The target is the addiction module toxin RelE from the Parcubacteria group.

Target sequence: MPTLEKLLFKFNKEDRKILEYLISRIASPNWQSLNIKKLKGYQDIFRLRKGKIRIIFIKIGKNIRIINIERRKENTYNL

Starting nanobody, numbered sequentially along the chain: QVQLQESGGGLVQAGGSLRLSCAASGTSFSLLSQGWYRQAPGKEREFVATIFASGSTNYADSVKGRFTISRDNAKNTVYLQMNSLKPEDTAVYYCAVFTRDDENLGLIVPYWGQGTQVTVSS

Predicted complex (target, then binder):
Amino acid sequence: MPTLEKLLFKFNKEDRKILEYLISRIASPNWQSLNIKKLKGYQDIFRLRKGKIRIIFIKIGKNIRIINIERRKENTYNL
Amino acid sequence: QVQLQESGGGLVQAGGSLRLSCAASGTSFSLLSQGWYRQAPGKEREFVATIFASGSTNYADSVKGRFTISRDNAKNTVYLQMNSLKPEDTAVYYCAVFTRDDENLGLIVPYWGQGTQVTVSS
Repeated sequence: MPTLEKLLFKFNKEDRKILEYLISRIASPNWQSLNIKKLKGYQDIFRLRKGKIRIIFIKIGKNIRIINIERRKENTYNL
Repeated sequence: QVQLQESGGGLVQAGGSLRLSCAASGTSFSLLSQGWYRQAPGKEREFVATIFASGSTNYADSVKGRFTISRDNAKNTVYLQMNSLKPEDTAVYYCAVFTRDDENLGLIVPYWGQGTQVTVSS
């Protein structure tokens, strides 16, 4: 299972600032104004969306385990 | 374990200023971020400001331009300078430290102070 450091390694400095903010918000008791959805069929697995960024995480009591961080490509980009 | 102690709260007139401090102590830890949250009576605890290990900062919209977060790494202390205070800023202010537990696959572990009361009179 990748560590949080390895998950963040593939993002540039500006994206890491956004991710650090989002992660600290996930770990707080209030998710107001965050786009978080509990994943169907799983206990305590959640997805946060912010623009192109998606964070998959597990809530373990008050603690948070980040499972995956993804950046989606623009739909209009030429493949 | 990390222990947090807030100080600097109190009673102040609207338009006034306060400076909050949060000293962190305990065994060595991998820091992710430090921040301030607040809870007014009858409300849930809400985000105020955060400073990352990188030194970058983020603020709630309601406090931008009035509050400034900073950190003294040598003292392991974070500060919140609160200017142009409004009655709506009245709350218990909590310091938070978010750590990374490298022995547990980078599990994020939040630590909270006991809070310091800020009361802004009109």

Every structure and every effect on binding described here is a computational prediction, not a measurement.

The first variant changes the binder by Leu32→Arg, Asn58→Ser, Asn104→Asp and Gly106→Gln, and the predicted binding outcome against the starting design is a loss. In the starting complex, Leu32 rests on target Leu4, which Gly106 only grazes. Asn58 lies against target Tyr21, and Asn104 hydrogen-bonds to target Arg65. The variant has no reliable placement, so its contacts cannot be read. A charge beside the greasy target Leu4 is one possible cost among four changes.

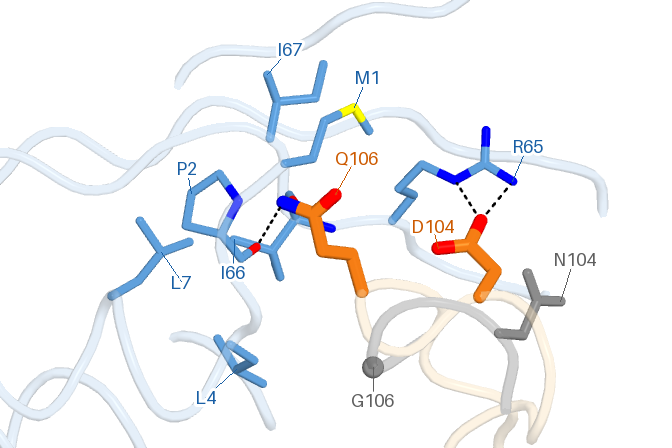
Gly106→Gln and Asn104→Asp near target Leu4, Arg65 and Ile66, with old side chains gray, new ones orange and target residues blue. Each close-up shows one of several predicted models, with close polar atoms joined by dashes; some don't hold up in repeat predictions, and the text doesn't count them.

Next come Ser56→Gly and Pro110→Gln, and the resulting binder is predicted to be looser than the starting design. Ser56 lies against target Lys17 and Pro110 against target Lys62. Glycine has no side chain to offer, and both replacements free the backbone, which may explain why no dependable pose emerges.

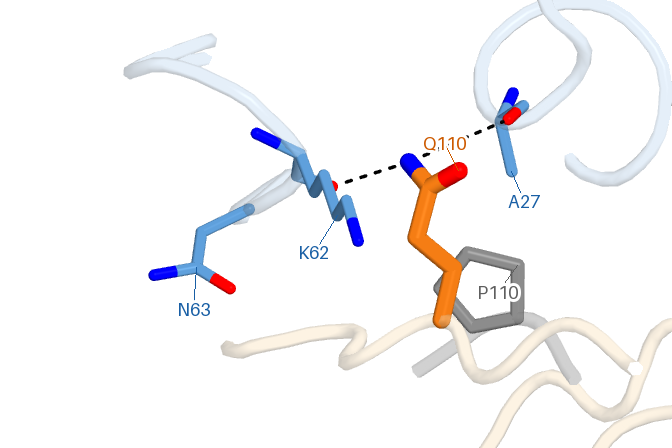
Pro110→Gln beside target Ala27, Lys62 and Asn63.

With Ala53→Ile, Ser56→Asn and Leu105→Phe, predicted binding improves on the starting design. Asn56 keeps the contact with target Lys17, and its longer amide side chain adds a hydrogen bond to target Glu20. That bond is the likeliest benefit, since position 53 makes no consistent contact either way and Phe105 gives up target Met1 for a glancing touch on target Arg65. All three replacements carry forward.

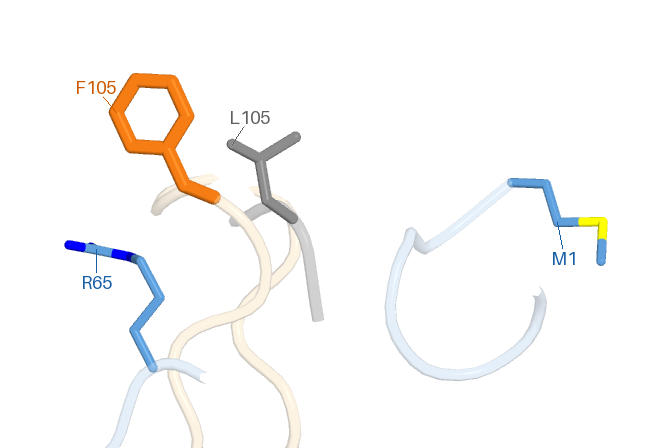
Leu105→Phe with target Met1 and Arg65.

For Phe52→Arg, Asp102→Phe, Val109→Ser and Pro110→Arg, the predicted outcome relative to the best design so far is a large loss. Phe52 covers target Glu20 and Ile23, Val109 and Pro110 meet target Asn63 and Lys62, and Asp102 has no lasting contact. The variant cannot be placed with confidence. Trading three nonpolar contact residues for polar ones, including a positive charge near target Lys62, is a plausible cause.

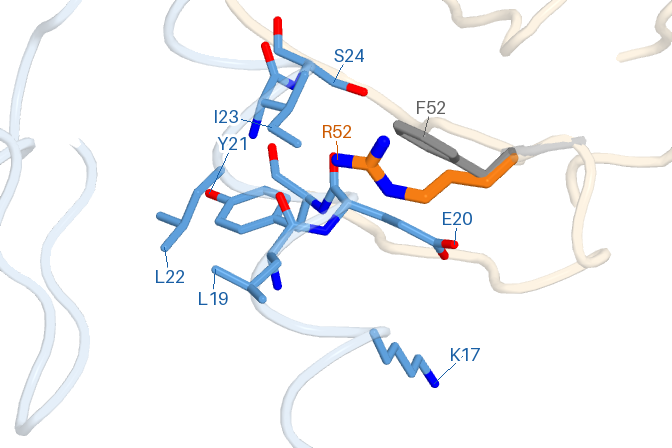
Phe52→Arg, with the designs superimposed, near target Glu20, Ile23 and Ser24.

The pair Phe52→Trp and Pro110→Met gives a binder predicted to be much tighter than the best design so far. Trp52 still covers target Glu20 and Ile23, and it adds a hydrogen bond to target Ser24, which phenylalanine's ring cannot make. The long, flexible Met110 moves from target Lys62 to target Ala27 and Ile64, while its backbone bonds to target Asn63. Binder Phe47 and Thr50 also engage target Ser24, though a few contacts elsewhere lapse. The two replacements share the credit, and both are kept.

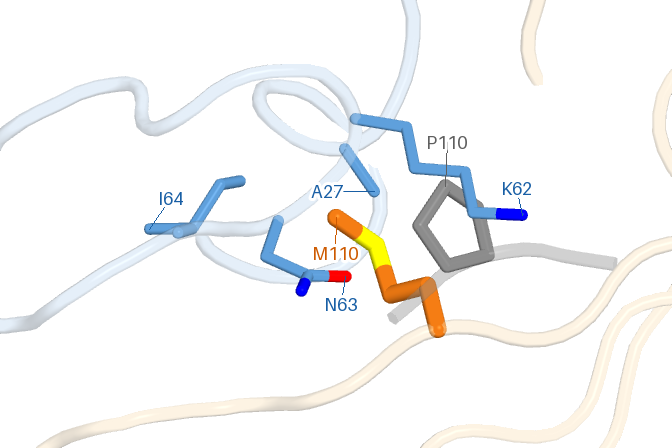
Pro110→Met among target Ala27, Lys62, Asn63 and Ile64.

Phe105→Asn with Gly106→Tyr brings essentially no predicted change from the best design so far. Tyr106 retains glycine's backbone bond to target Ile66, spreads over target Met1, Leu4, Leu7 and Ile66, and bonds to the backbone of target Pro2. Position 105 shifts from target Pro2 to Thr3. Losing one ring may offset gaining the other, but the added contacts yield no net benefit, and neither replacement is retained.

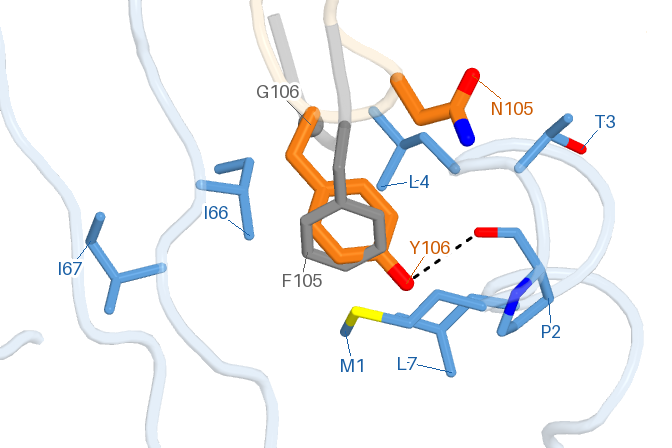
Gly106→Tyr and Phe105→Asn with target Met1, Pro2, Thr3, Leu4, Leu7 and Ile66.

The predicted outcome for Asn58→Phe and Arg100→Glu, compared with the best design so far, is a gain. Asn58 touches only target Tyr21, whereas the broad ring of Phe58 also reaches target Lys17 and Glu20. Position 100 gives up a salt bridge to target Glu5 and now puts a like charge near it. In exchange, Glu100 lies against target Thr3 and Leu4 and bonds to the backbone of target Leu4 and Glu5. Exposed amides at the start of a helix suit a carboxylate, which may offset the repulsion. Both replacements carry forward.

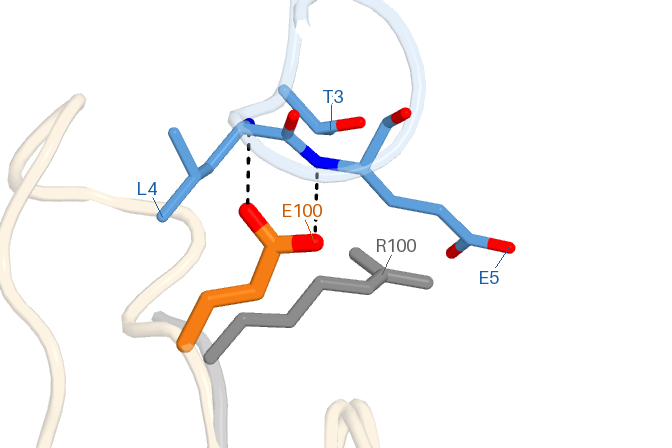
Arg100→Glu beside target Thr3, Leu4 and Glu5.

Ser54→Asp and Asn104→Glu make a binder predicted to be looser than the best design so far. Both form salt bridges, Asp54 with target Arg16 and Glu104 with target Arg65, which Asn104 now only brushes. However, Ser54's hydrogen bond to target Glu20 gives way to two acids close together. That repulsion probably outweighs the exposed ion pairs, although binder Ile108 also loses target Ile66.

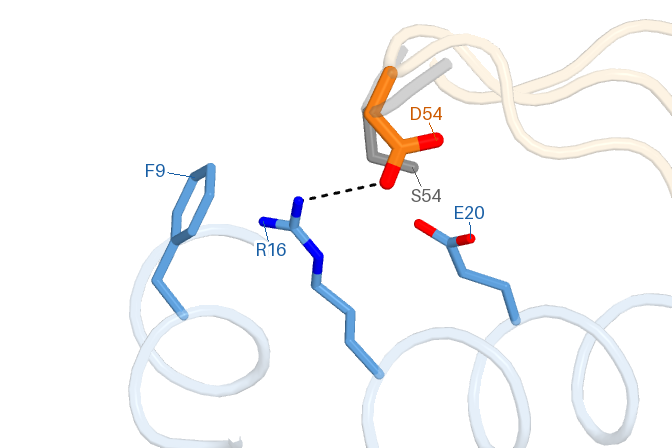
Ser54→Asp near target Phe9, Arg16 and Glu20.

With Phe58→Leu and Gly106→Ser, predicted binding falls below the best design so far. Leu58 touches the same target Lys17, Glu20 and Tyr21, but perhaps covers them less well than a flat ring. Ser106 keeps the backbone bond to target Ile66 and adds a bond to target Pro2, while binder Phe105 loses its bond to target Arg65. The contacts do not single out a cause.

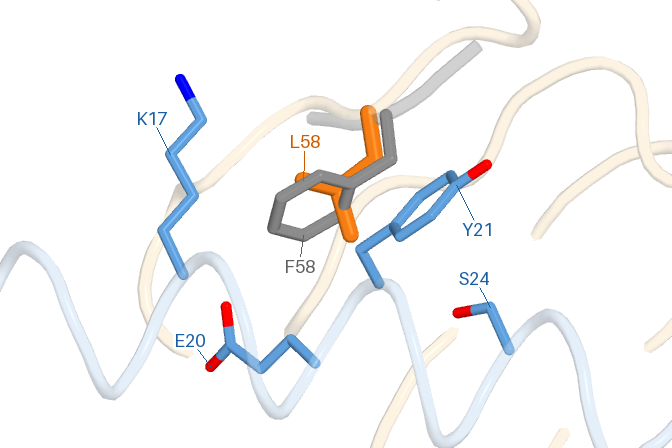
Phe58→Leu against target Lys17, Glu20, Tyr21 and Ser24.

For Leu32→Phe and Asn56→Met, the predicted outcome against the best design so far is a large loss. Met56 still meets target Lys17 but cannot replace asparagine's hydrogen bond to target Glu20. The bulkier Phe32 sits on target Leu4, where Leu32 now touches target Glu5, and binder Glu100 loses its packing on target Leu4 and its bond to target Glu5. Crowding there and the missing bond at position 56 may both contribute.

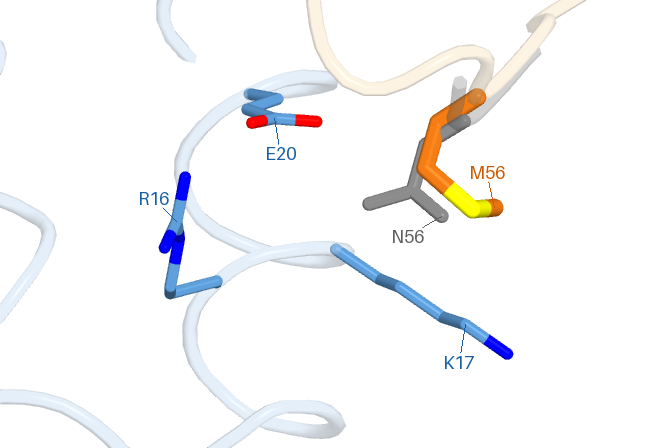
Asn56→Met near target Arg16, Lys17 and Glu20.

Thr50→Leu and Ser54→Ala produce a binder predicted to be far looser than the best design so far. Each removes a hydroxyl that bonds to the target, Thr50 to Ser24 and Ser54 to Glu20. No trustworthy pose remains, which suggests that this helix needs small polar partners as well as nonpolar cover.

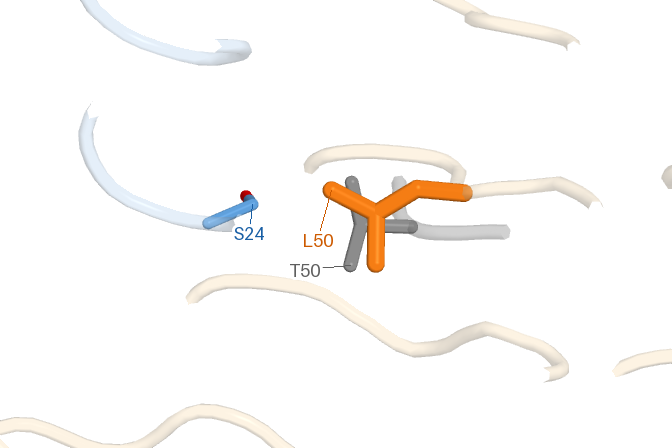
Thr50→Leu beside target Ser24.

Trp52→Tyr with Asn104→Tyr is a large predicted regression from the best design so far. Tyr52 stays on target Glu20 and bonds to its backbone, but loses tryptophan's contacts with target Ile23 and Ser24. Binder Thr50 lets go of target Ser24 too. Position 104 only skims target Arg65 before and after, so the damage more likely arises at position 52.

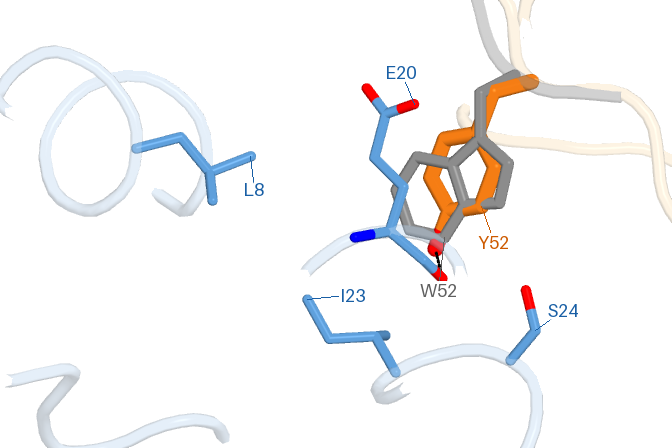
Trp52→Tyr near target Leu8, Glu20, Ile23 and Ser24.

The predicted outcome for Trp52→Arg and Asn56→His, set against the best design so far, is a large loss. Trp52 holds target Glu20, Ile23 and Ser24, and Asn56 holds target Lys17 and Glu20. Arginine could in principle pair with target Glu20, yet no convincing pose forms. Charge appears to be a poor substitute for the indole's shape, though the histidine may also contribute.

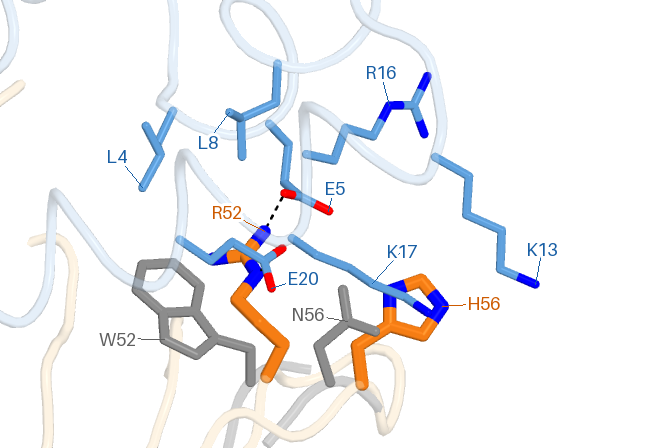
Trp52→Arg and Asn56→His near target Arg16, Lys17 and Glu20.

Leu32→Thr and Trp52→Tyr yield a binder predicted to be much looser than the best design so far. They shrink the side chains that meet target Glu5 and target Glu20, Ile23 and Ser24, and the complex has no reliable pose. With tyrosine faring badly alongside two different replacements, an aromatic ring alone seems unable to match tryptophan here.

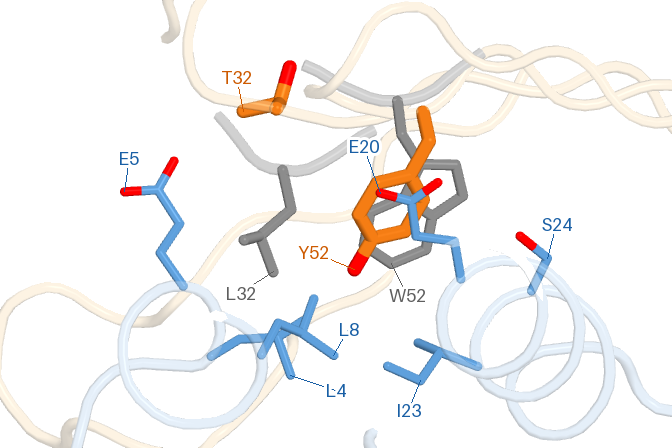
Trp52→Tyr and Leu32→Thr with target Leu4, Glu5, Glu20, Ile23 and Ser24.

With Trp52→Lys, Phe98→Ile, Gly106→Asp and Ile108→Tyr, predicted binding drops far below the best design so far. Besides removing the indole, this variant alters Phe98, which rests on target Ala27, and the two residues whose backbones pair with target Ile66 and Ile64. An acid and a bulky ring may fit that nonpolar strand poorly, but without a credible pose the effects cannot be separated.

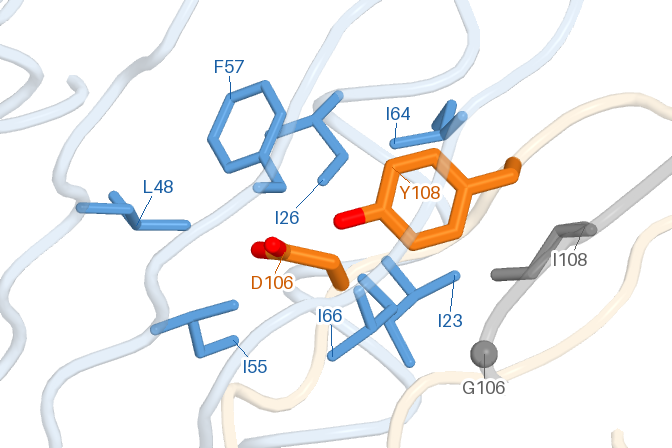
Ile108→Tyr and Gly106→Asp, with the designs superimposed, near target Ile23, Ile64 and Ile66.

For Phe58→Tyr and Asp102→Asn, the predicted outcome against the best design so far is a wash. Tyr58 preserves the packing on target Lys17, Glu20 and Tyr21 and adds a hydrogen bond to target Glu20. That acid already has binder Ser54 and Asn56 as partners, so another may add little. Position 102 stays peripheral, brushing target Thr3 instead of Met1. Neither replacement is adopted.

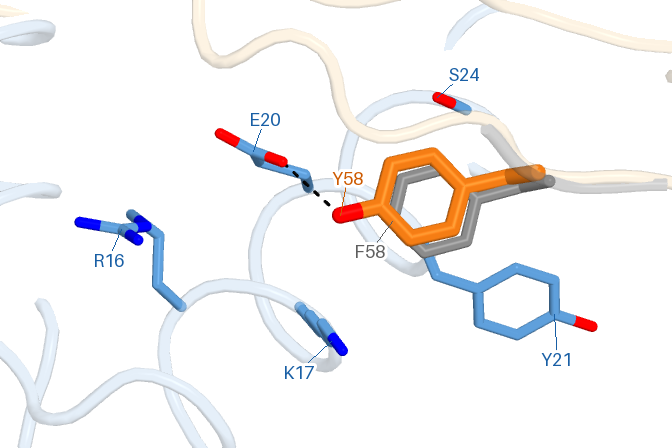
Phe58→Tyr against target Lys17, Glu20 and Tyr21.

Asn104→Ile, Phe105→Pro, Gly106→Tyr and Val109→His give a binder predicted to be tighter than the best design so far. Ile104 turns a faint touch on target Arg65 into real packing, and His109 turns one on target Asn63 into a hydrogen bond. Pro105 keeps target Pro2 and the backbone bond to target Arg65, and may stiffen the loop. Tyr106 takes over target Thr3 and Leu7 from Phe105 and also covers target Pro2, Leu4 and Ile66. The same tyrosine brought no net gain alongside Asn105, so the benefit seems to depend on the accompanying changes. All four carry forward.

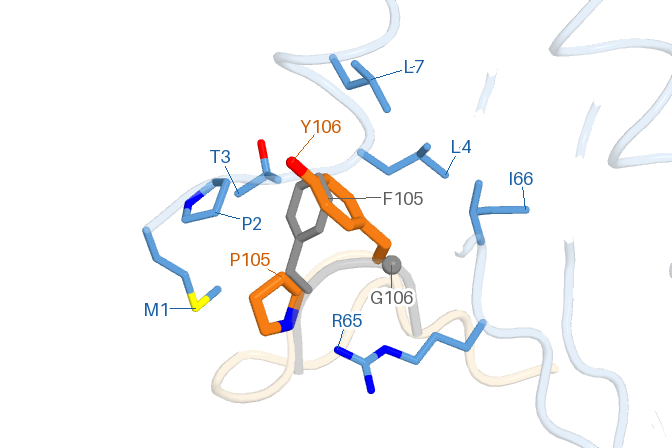
Gly106→Tyr and Phe105→Pro with target Pro2, Thr3, Leu4, Leu7, Arg65 and Ile66.

Ser54→Leu, Phe98→Tyr, Glu100→Asp and Leu107→Val amount to a large predicted regression from the best design so far. Leu54 abandons the hydrogen bond to target Glu20 and touches target Phe9 instead. The other three keep their partners, although Asp100 sits close to the like charge of target Glu5. Binder Phe47, Tyr106 and Ile108 each lose a packing contact, so several small disturbances may compound the missing bond.

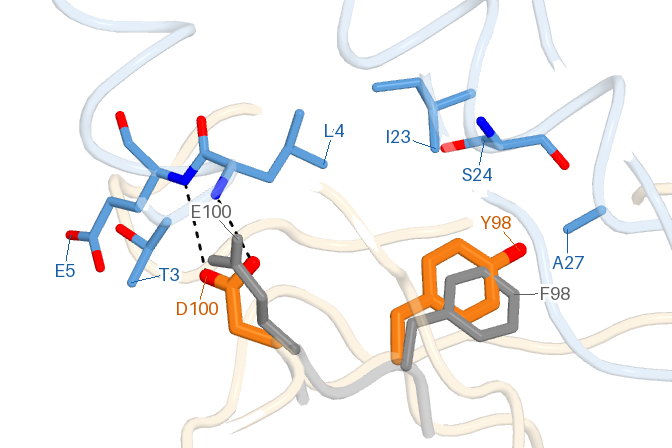
Glu100→Asp and Phe98→Tyr near target Thr3, Leu4, Glu5 and Ala27.

The predicted outcome for Trp52→Asp, Ile53→His and Phe58→Val, compared with the best design so far, is a large loss. Both rings that cover the target helix from Lys17 to Ser24 are gone, and an acid takes the position that faced target Glu20. The binder shifts to a different pose in which none of the three new residues makes a consistent contact, probably because that helix has lost its anchors.

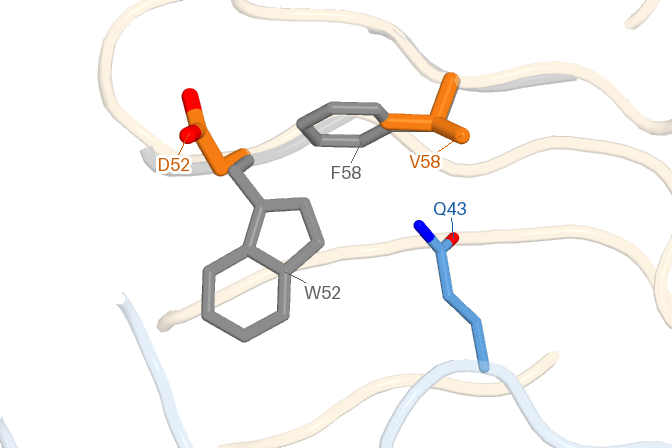
Trp52→Asp and Phe58→Val, with the designs superimposed and target Gln43 drawn.

The best design overall is the variant that introduces Ile104, Pro105, Tyr106 and His109 on top of Trp52, Ile53, Asn56, Phe58, Glu100 and Met110. It is predicted to bind far better than the starting design, with a confidently modelled interface.

Final sequence: QVQLQESGGGLVQAGGSLRLSCAASGTSFSLLSQGWYRQAPGKEREFVATIWISGNTFYADSVKGRFTISRDNAKNTVYLQMNSLKPEDTAVYYCAVFTEDDEIPYLIHMYWGQGTQVTVSS

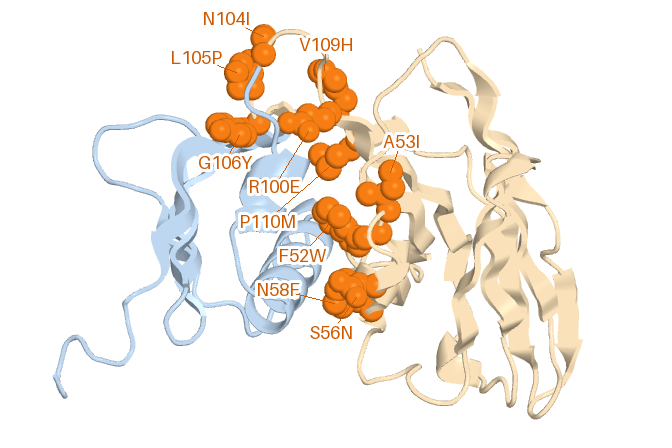
The whole final complex, with the target pale blue, the binder pale orange and side chains that differ from the start as orange spheres.

Against the target helix from Lys17 to Ala27, the predictions favor aromatic cover interspersed with neutral hydrogen-bond donors. In the binder, that means tryptophan at 52, phenylalanine or tyrosine at 58, Thr50 facing target Ser24, and Ser54 and Asn56 facing target Glu20. Binder Tyr37, Phe47 and Phe98 extend the cover toward the helix's end.

Along the target strand, the predictions favor backbone pairing from binder positions 105, 106, 108 and 110, supported by mostly nonpolar side chains: Ile104 and Leu107 on target Arg65, Pro105 with Tyr106 at the target's N-terminus, Ile108 on target Leu4 and Ile64, and Met110 reaching target Ala27. Binder His109 supplies a polar partner for target Asn63, and Glu100 caps the helix at target Leu4.

The predictions disfavor replacing binder Trp52, shrinking the ring at 58, removing the hydrogen bonds at 50, 54 and 56, or placing an acid beside target Glu20. Every variant that replaces binder Leu32 also fares worse. Because all replacements come in groups, these preferences are inferences, and an extra salt bridge or hydrogen bond does not by itself ensure better predicted binding.